Mutations in a minibinder against a Vibrio immunity protein

The site on the Vibrio immunity protein 43 domain-containing protein posed a mixed chemical problem. Aromatic rings and methionines lay among polar side chains and loop backbone, so a binder had to cover nonpolar surface without leaving buried polar groups unpaired.

Target sequence: MTHKISDDYFIVSENYKNVNYIVSYDDERDFDILSNGTVASFTPVVFKCFDFISTEKIKPIFDVYVSNDILLSVDFYRKLKSIYLYKCSAVPASVNGSDYIYIHCGNVIDIIDGDKLDFEILSSIPIEKRIIFKPSEDSMTYLFHKSFINNVLNGGDLQSGKVISASKWTMEWMLS

Starting 69-residue minibinder: SSSGGFFTREDIEMLLFHIVAVYAKKNLGLKLDPNDLSLDDPEVQEIIEELIKKYKHSIVDQAYRSLKR

Predicted starting complex, target first:
């Protein structure tokens, strides 16, 4: 029995069942410039975070936040020292004044085949070039290689989010 | 439909309406059933607009734009 590439990939998502806060980009700069590789600003990228119920600013306690944006606590980012993230940029970030790292991922590997993902397309791509990628230009989420999951996310045990095998993912799971 | 990458149009609707229902319950005291929501409902549109304009909720913004296509 041969190893399937799909078994090496995971989706990380916010826990949408218990949405208790909003994390939003709150910077006057256009972060899309970073994806073009034309400007790298080292002034922290500003995000705001507040509680849905109280509408008060909250101290973010997440180690990992993944939506359209990838945010890592500084401690979790340090775990990347042994992993090169191809076509990603790590930029200092602030979430309500707390220090984070914004990971901008410009790595698109189109593996869409109709209404499913064709992971066999990845067989011709070295692993170091597909640690994190978007499965299409328009993807609303990312695919993470197990090396990222194991080294950075401590095997996928998150306080505020969740991790599932890409082969088992459904929208129902994402919303549960 | 593939307007949101590998998410189907139905997936995008489920995501958007779930967020709307959670927001409505927690912030407005409204008990909306995400399976019964419609983009044509002015109440739903008002919540989406607030999430996009006031809170700059990027997932809601992207989902809404994908569904309006």
């Amino acid at each position: 029995m041969t190893h399937k590439i799909s078994d090496d990939y995971f989706i990380v998502s916010e826990n949408y069942k218990n949405v208790n806060y909003i994390v939003s980009y709150d910077d006057e700069r256009d972060f899309d410039i970073l994806s073009n590789g034309t400007v790298a600003s080292f002034t922290p990228v500003v995000f705001k975070c507040f509680d849905f119920i109280s509408t008060e600013k909250i101290k973010p306690i997440f180690d990992v936040y993944v939506s359209n944006d990838i945010l890592l606590s500084v401690d979790f980012y340090r775990k990347l020292k042994s992993i090169y993230l191809y076509k990603c940029s790590a930029v200092p970030a602030s979430v309500n004044g707390s220090d984070y790292i914004y990971i901008h991922c410009g790595n698109v590997i189109d593996i869409i085949d109709g209404d499913k993902l064709d992971f066999e397309i990845l067989s011709s791509i070295p692993i170091e070039k597909r640690i994190i990628f978007k499965p299409s230009e328009d993807s609303m989420t990312y695919l993470f290689h197990k090396s990222f999951i194991n080294n950075v996310l401590n095997g996928g045990d998150l306080q505020s989010g969740k991790v599932i095998s890409a082969s088992k993912w459904t929208m129902e799971w994402m919303l549960s | 439909s593939s307007s949101g990458g590998f998410f189907t149009r139905e997936d995008i609707e489920m995501l958007l309406f779930h967020i709307v229902a959670v927001y409505a319950k927690k912030n407005l005291g409204l008990k909306l059933d995400p399976n019964d929501l419609s983009l044509d409902d002015p109440e739903v549109q008002e919540i989406i607009e607030e999430l996009i304009k006031k809170y700059k909720h990027s997932i809601v913004d992207q989902a809404y734009r994908s569904l309006k296509r």

All structures and binding outcomes came from computation, not experiment. Each trial made one mutation in the incumbent, the best design up to that point, and was judged against it.

Trial 1 changed Q to Y at position 62, and the variant came out far behind in the prediction. From the binder's third helix, the glutamine had hydrogen-bonded to the target's N68 and D138 backbone while resting on target M140. The variant could not be placed reliably, but a bulky ring probably could not reproduce the amide's bonds.

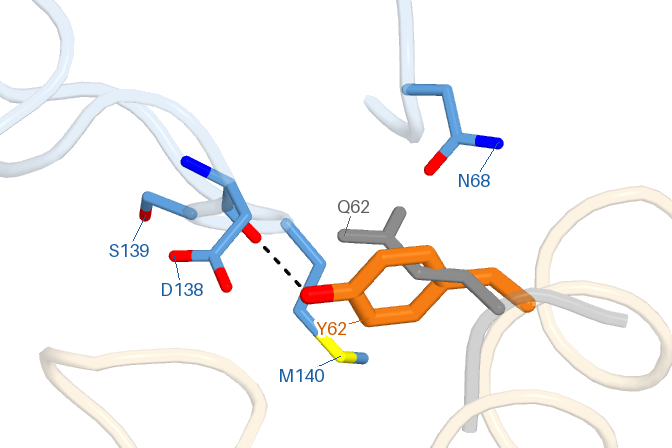
Q to Y at position 62, with the old side chain in gray, the new one in orange and target N68, D138, S139 and M140 in blue. Each close-up shows one of several predicted models, with close polar atoms joined by dashes; the text goes by what most predictions agree on, which may be fewer bonds.

In trial 2, L to I at position 15 was expected to give a much weaker binder. The leucine, in the first helix, had packed against target Y16 and M171. No dependable pose emerged for the variant. Because these residues are isomers, the result suggested that side-chain shape mattered here beyond nonpolar character.

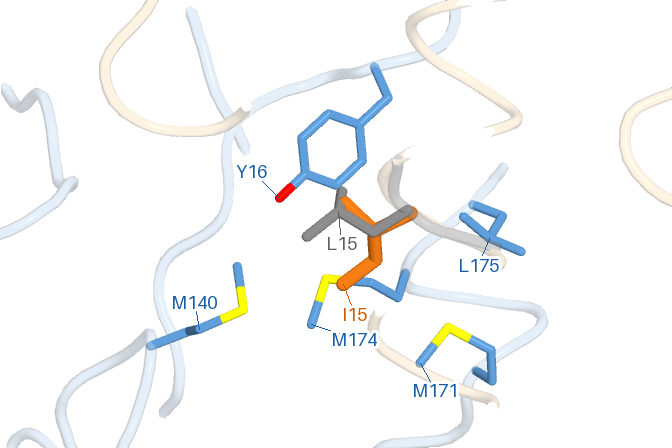
L to I at position 15, near target Y16, M140 and M171.

Trial 3, F to Y at position 6, fell far behind in the prediction. This phenylalanine in the binder's N-terminal loop had nestled among target I11, L117, P135, T141 and W169. The added hydroxyl may have been hard to accommodate in such largely nonpolar surroundings, although the variant's placement was uncertain.

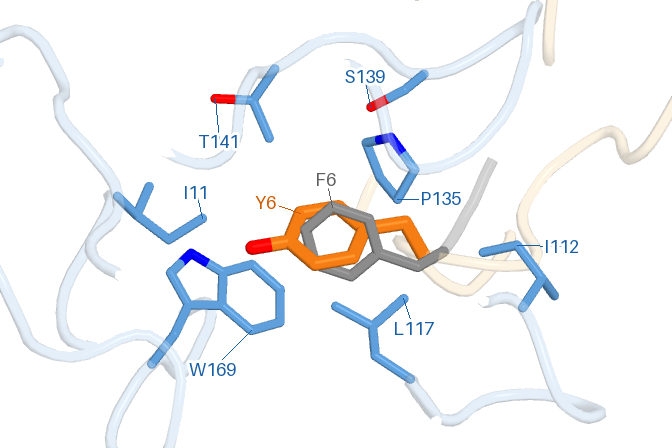
F to Y at position 6, among target I11, L117, P135, T141 and W169.

Changing N to I at position 27 in trial 4 left the prediction about level. At this first-helix position, a hydrogen bond to the backbone of target F52 gave way to packing on the same residue, and binder V22 lost contact with target V19. Gains and losses apparently balanced, and the asparagine was retained.

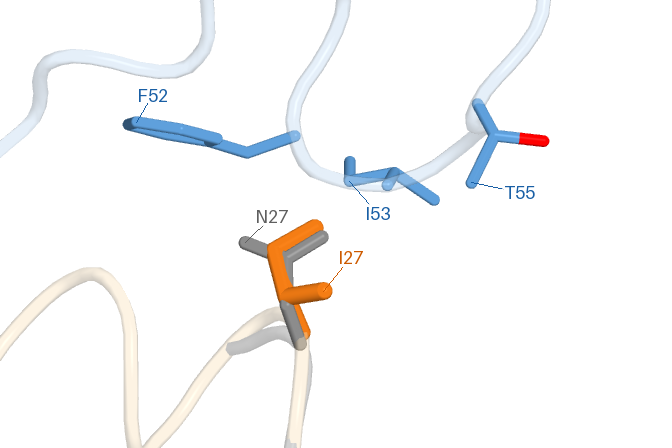
N to I at position 27, beside target F52, I53 and T55.

With I to Q at position 19, the design in trial 5 was expected to be a weaker binder. The isoleucine had rested on target Y16, which glutamine only grazed. Along the same first helix, binder M14 and H18 stopped packing on target E172 and Y16, respectively, and binder N27 lost its bond to target F52. A polar side chain may have unsettled this helix face.

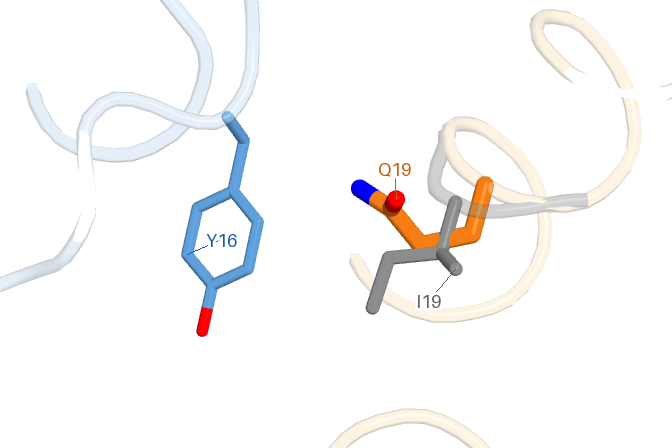
I to Q at position 19, next to target Y16.

Trial 6 changed F to N at position 6 and came out far behind in the prediction. The model offered no trustworthy arrangement of the complex. A small polar amide was presumably a poor substitute for the ring that had lain against target I11, L117 and W169.

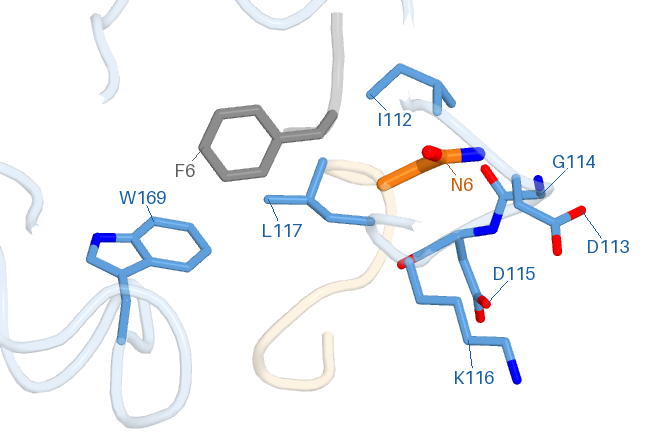
F to N at position 6, with the variant overlaid on the earlier design's pose near target I112, D115, L117 and W169.

D to A at position 11, in trial 7, was expected to make a much weaker binder. The aspartate had contacted target M171 from the first helix, and the variant could not be positioned with confidence. That contact alone did not explain so large an effect. Aspartate can stabilize the start of a helix, which was one possible reason.

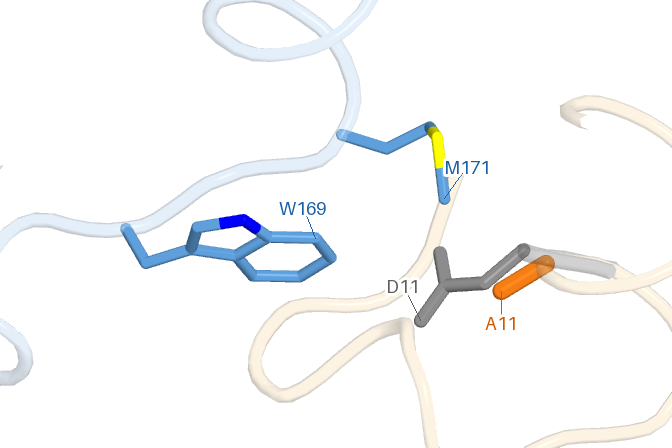
D to A at position 11, beside target W169 and M171.

Trial 8 changed K to N at position 26, and the variant came out ahead in the prediction, becoming the incumbent. The first-helix lysine had hydrogen-bonded to the target's N20 and V19 backbone and packed on target I53. Asparagine kept only the packing, and binder H18, V22 and N27 also lost interactions. The contacts therefore did not account for the gain, though a shorter side chain may cost less flexibility on binding.

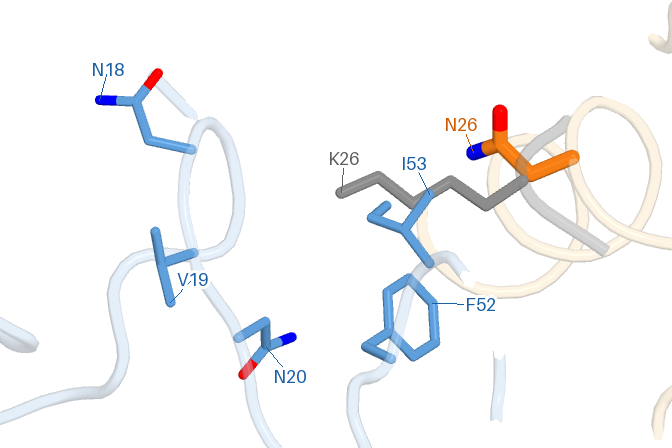
K to N at position 26, near target V19, N20 and I53.

In trial 9, I to A at position 19 put the design far behind in the prediction. In the incumbent, the isoleucine lay against both Y16 and F52 of the target. Alanine scarcely reached F52, and binder L15 lost its packing on target Y16. Together with the glutamine result, this suggested a need for nonpolar bulk here.

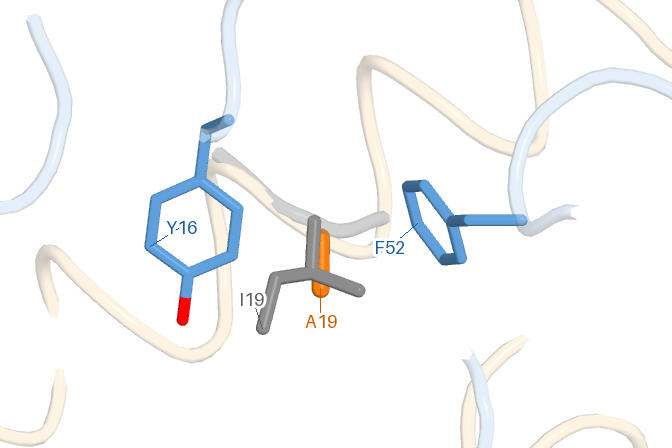
I to A at position 19, with target Y16 and F52.

Trial 10, M to F at position 14, was expected to yield a much weaker binder. The methionine had reached from the first helix to target M171 and L175, whereas phenylalanine met only L175. A flexible chain probably followed this helical surface better than a rigid ring could.

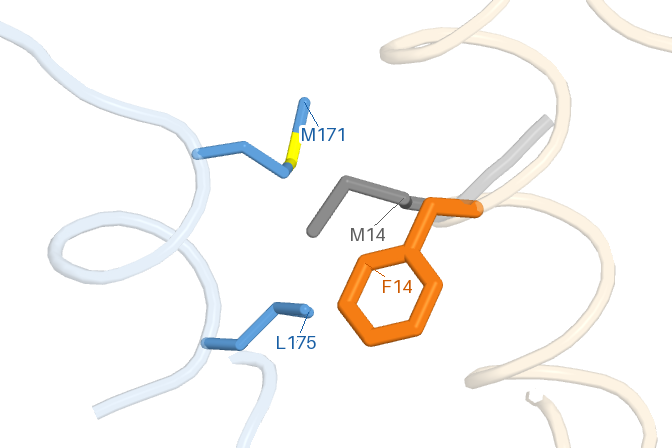
M to F at position 14, beside target M171 and L175.

F to I at position 6 came out behind in the prediction in trial 11. Isoleucine preserved packing on target I11, L117, T141 and W169, but lost target P135 and a backbone hydrogen bond with target D115. The penalty was milder than those for tyrosine and asparagine, consistent with a site that preferred nonpolar residues and was best filled by a plain phenyl ring.

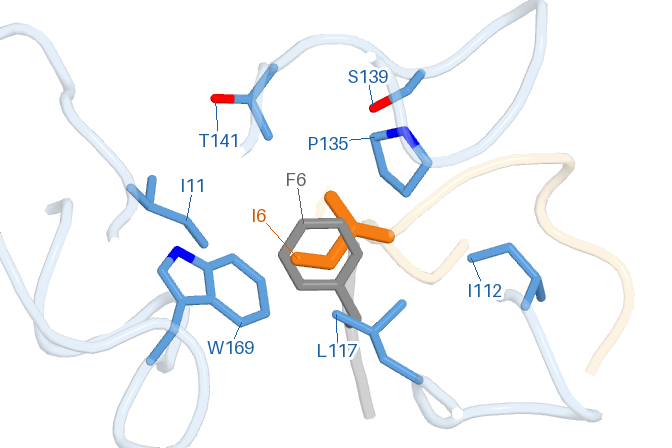
F to I at position 6, among target I11, L117, P135, T141 and W169.

Trial 12 changed L to I at position 51; the variant was expected to be a stronger binder and was carried forward. Neither side chain made lasting contact with the target from this second-helix position. Elsewhere, binder V22 and Y55 gained packing on target V19 and F52, respectively, and binder K56 formed a backbone hydrogen bond with target Y25. Binder I19, N27 and Y55 gave up contacts with target Y16, I53 and T55, respectively. The benefit seemed indirect, perhaps from a shift in how the helices sat.

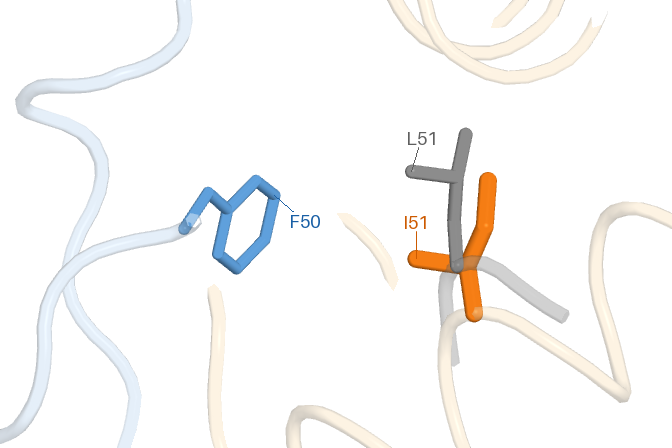
L to I at position 51, shown with target F50.

In trial 13, K to E at position 56 landed far behind in the prediction. This loop residue kept its backbone bond with target Y25 but lost a salt bridge to target D26, and the reversed charge probably turned attraction into repulsion. Binder F6 also lost its bond with target D115, and binder I59 its contact with target Y16.

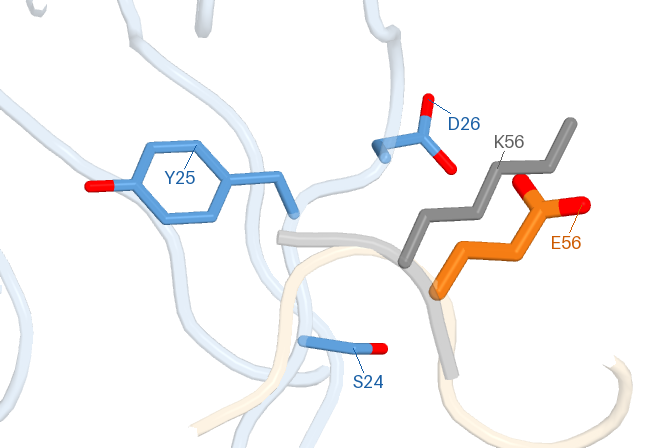
K to E at position 56, near target S24, Y25 and D26.

The design with I to M at position 59, in trial 14, was expected to be a much weaker binder. From the third helix, isoleucine had spanned target Y16 and M140, but methionine touched only Y16. Binder F6 and T8 lost interactions with target D115, as did binder M14 with target E172. The compact, branched side chain may have helped seat the wider interface.

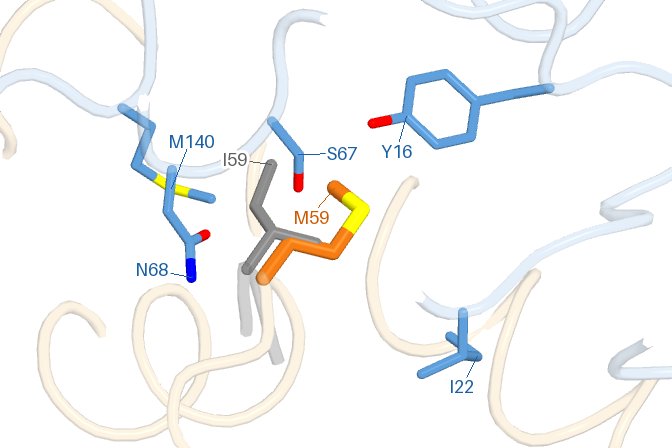
I to M at position 59, near target Y16, S67 and M140.

Trial 15, F to W at position 7, came out ahead in the prediction and supplied the new incumbent. Tryptophan in the N-terminal loop retained target M140, W169, M171 and M174, though not T141. Binder F6 exchanged packing on target I11 and T141 for I112 and D115, losing its backbone bond to the latter, while binder H57 gained a backbone hydrogen bond to target N68. The larger ring may have covered the methionine-rich patch more fully.

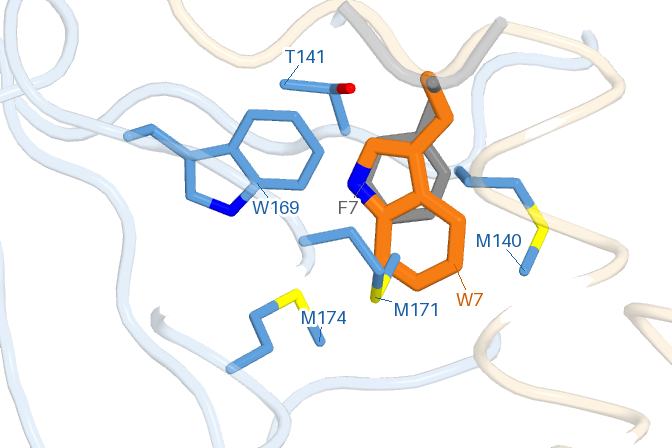
F to W at position 7, among target M140, T141, W169, M171 and M174.

Trial 16 changed Q to R at position 62 and was expected to give a weaker binder. Both residues packed on target N68 and M140, but arginine bonded to the backbone of target S67 and S139 instead of that of N68. Taken with the tyrosine result, this suggested that a modest, neutral amide fitted better than larger groups.

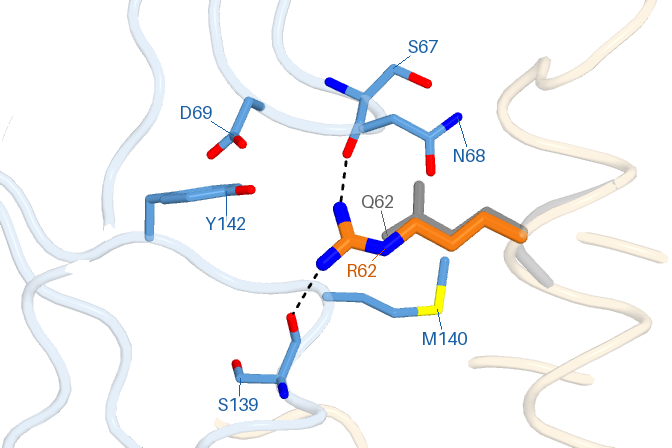
Q to R at position 62, near target S67, N68, S139 and M140.

With N to Y at position 26, trial 17 fell behind in the prediction. Tyrosine still lay against target I53, but other contacts shifted. Binder Y55 gained a hydrogen bond to target D51 and left target I22, which binder I19 now touched, while binder S58 moved from target I22 to S24. Since lysine had also trailed asparagine, a compact residue seemed preferable here.

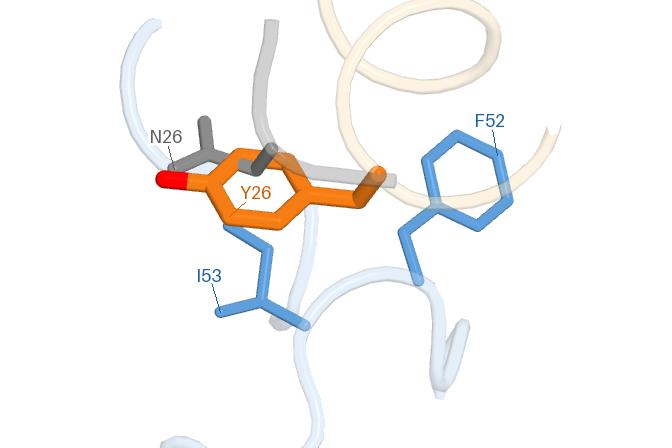
N to Y at position 26, beside target F52 and I53.

In trial 18, S to L at position 2 was expected to produce a weaker binder. Near the binder's N terminus, serine had hydrogen-bonded to the backbone of target A166 and S167. Leucine lay instead against target I112, D115 and K116, and binder F6 lost its packing on target D115. The new contacts apparently did not repay the loss of the hydroxyl's anchoring bonds.

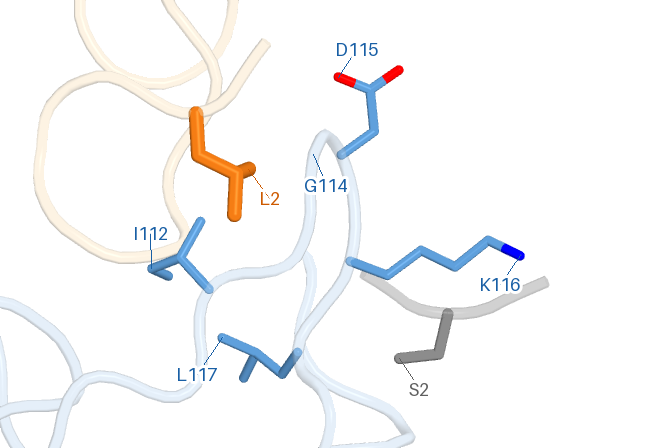
S to L at position 2, with the old binder overlaid on the new pose near target I112, D115 and K116.

The best design overall was that of trial 15, combining K to N at position 26, L to I at position 51 and F to W at position 7. It was expected to be a much stronger binder than the starting design, and its interface was modelled with confidence.

Final sequence: SSSGGFWTREDIEMLLFHIVAVYAKNNLGLKLDPNDLSLDDPEVQEIIEEIIKKYKHSIVDQAYRSLKR

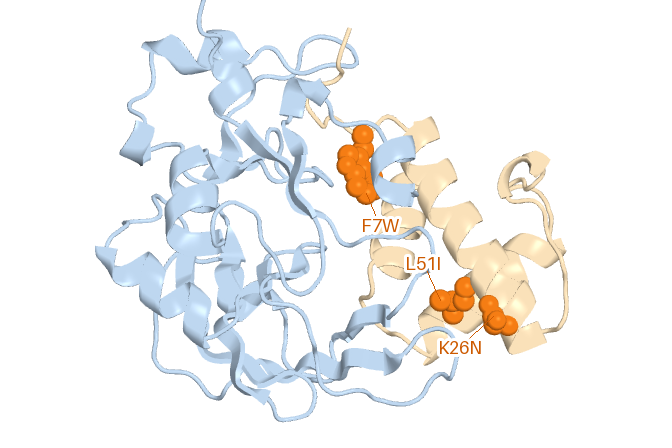
The final complex, with the target in pale blue, the binder in pale orange and side chains that differ from the start as orange spheres.

The predictions favored a closely shaped nonpolar core. On the binder, this meant phenylalanine at position 6 against target I112 and L117, and tryptophan at 7 against target M140, W169, M171 and M174. It also meant flexible methionine at 14 and leucine at 15 on target M171, isoleucine at 19 beside target F52, and isoleucine at 59 across target Y16 and M140.

Around that core, they favored hydrogen-bonding serine at binder position 2 and glutamine at 62, aspartate at 11, compact asparagine at 26, lysine at 56 near target D26, and isoleucine at 51, out of steady contact with the target. They disfavored polar or smaller residues at 6 and 19, truncation at 11, bulkier residues at 2, 26 and 62, and negative charge at 56. At 14, 15 and 59, even the nonpolar replacements tried carried large predicted penalties, suggesting that this target required a match in shape as well as hydrophobicity.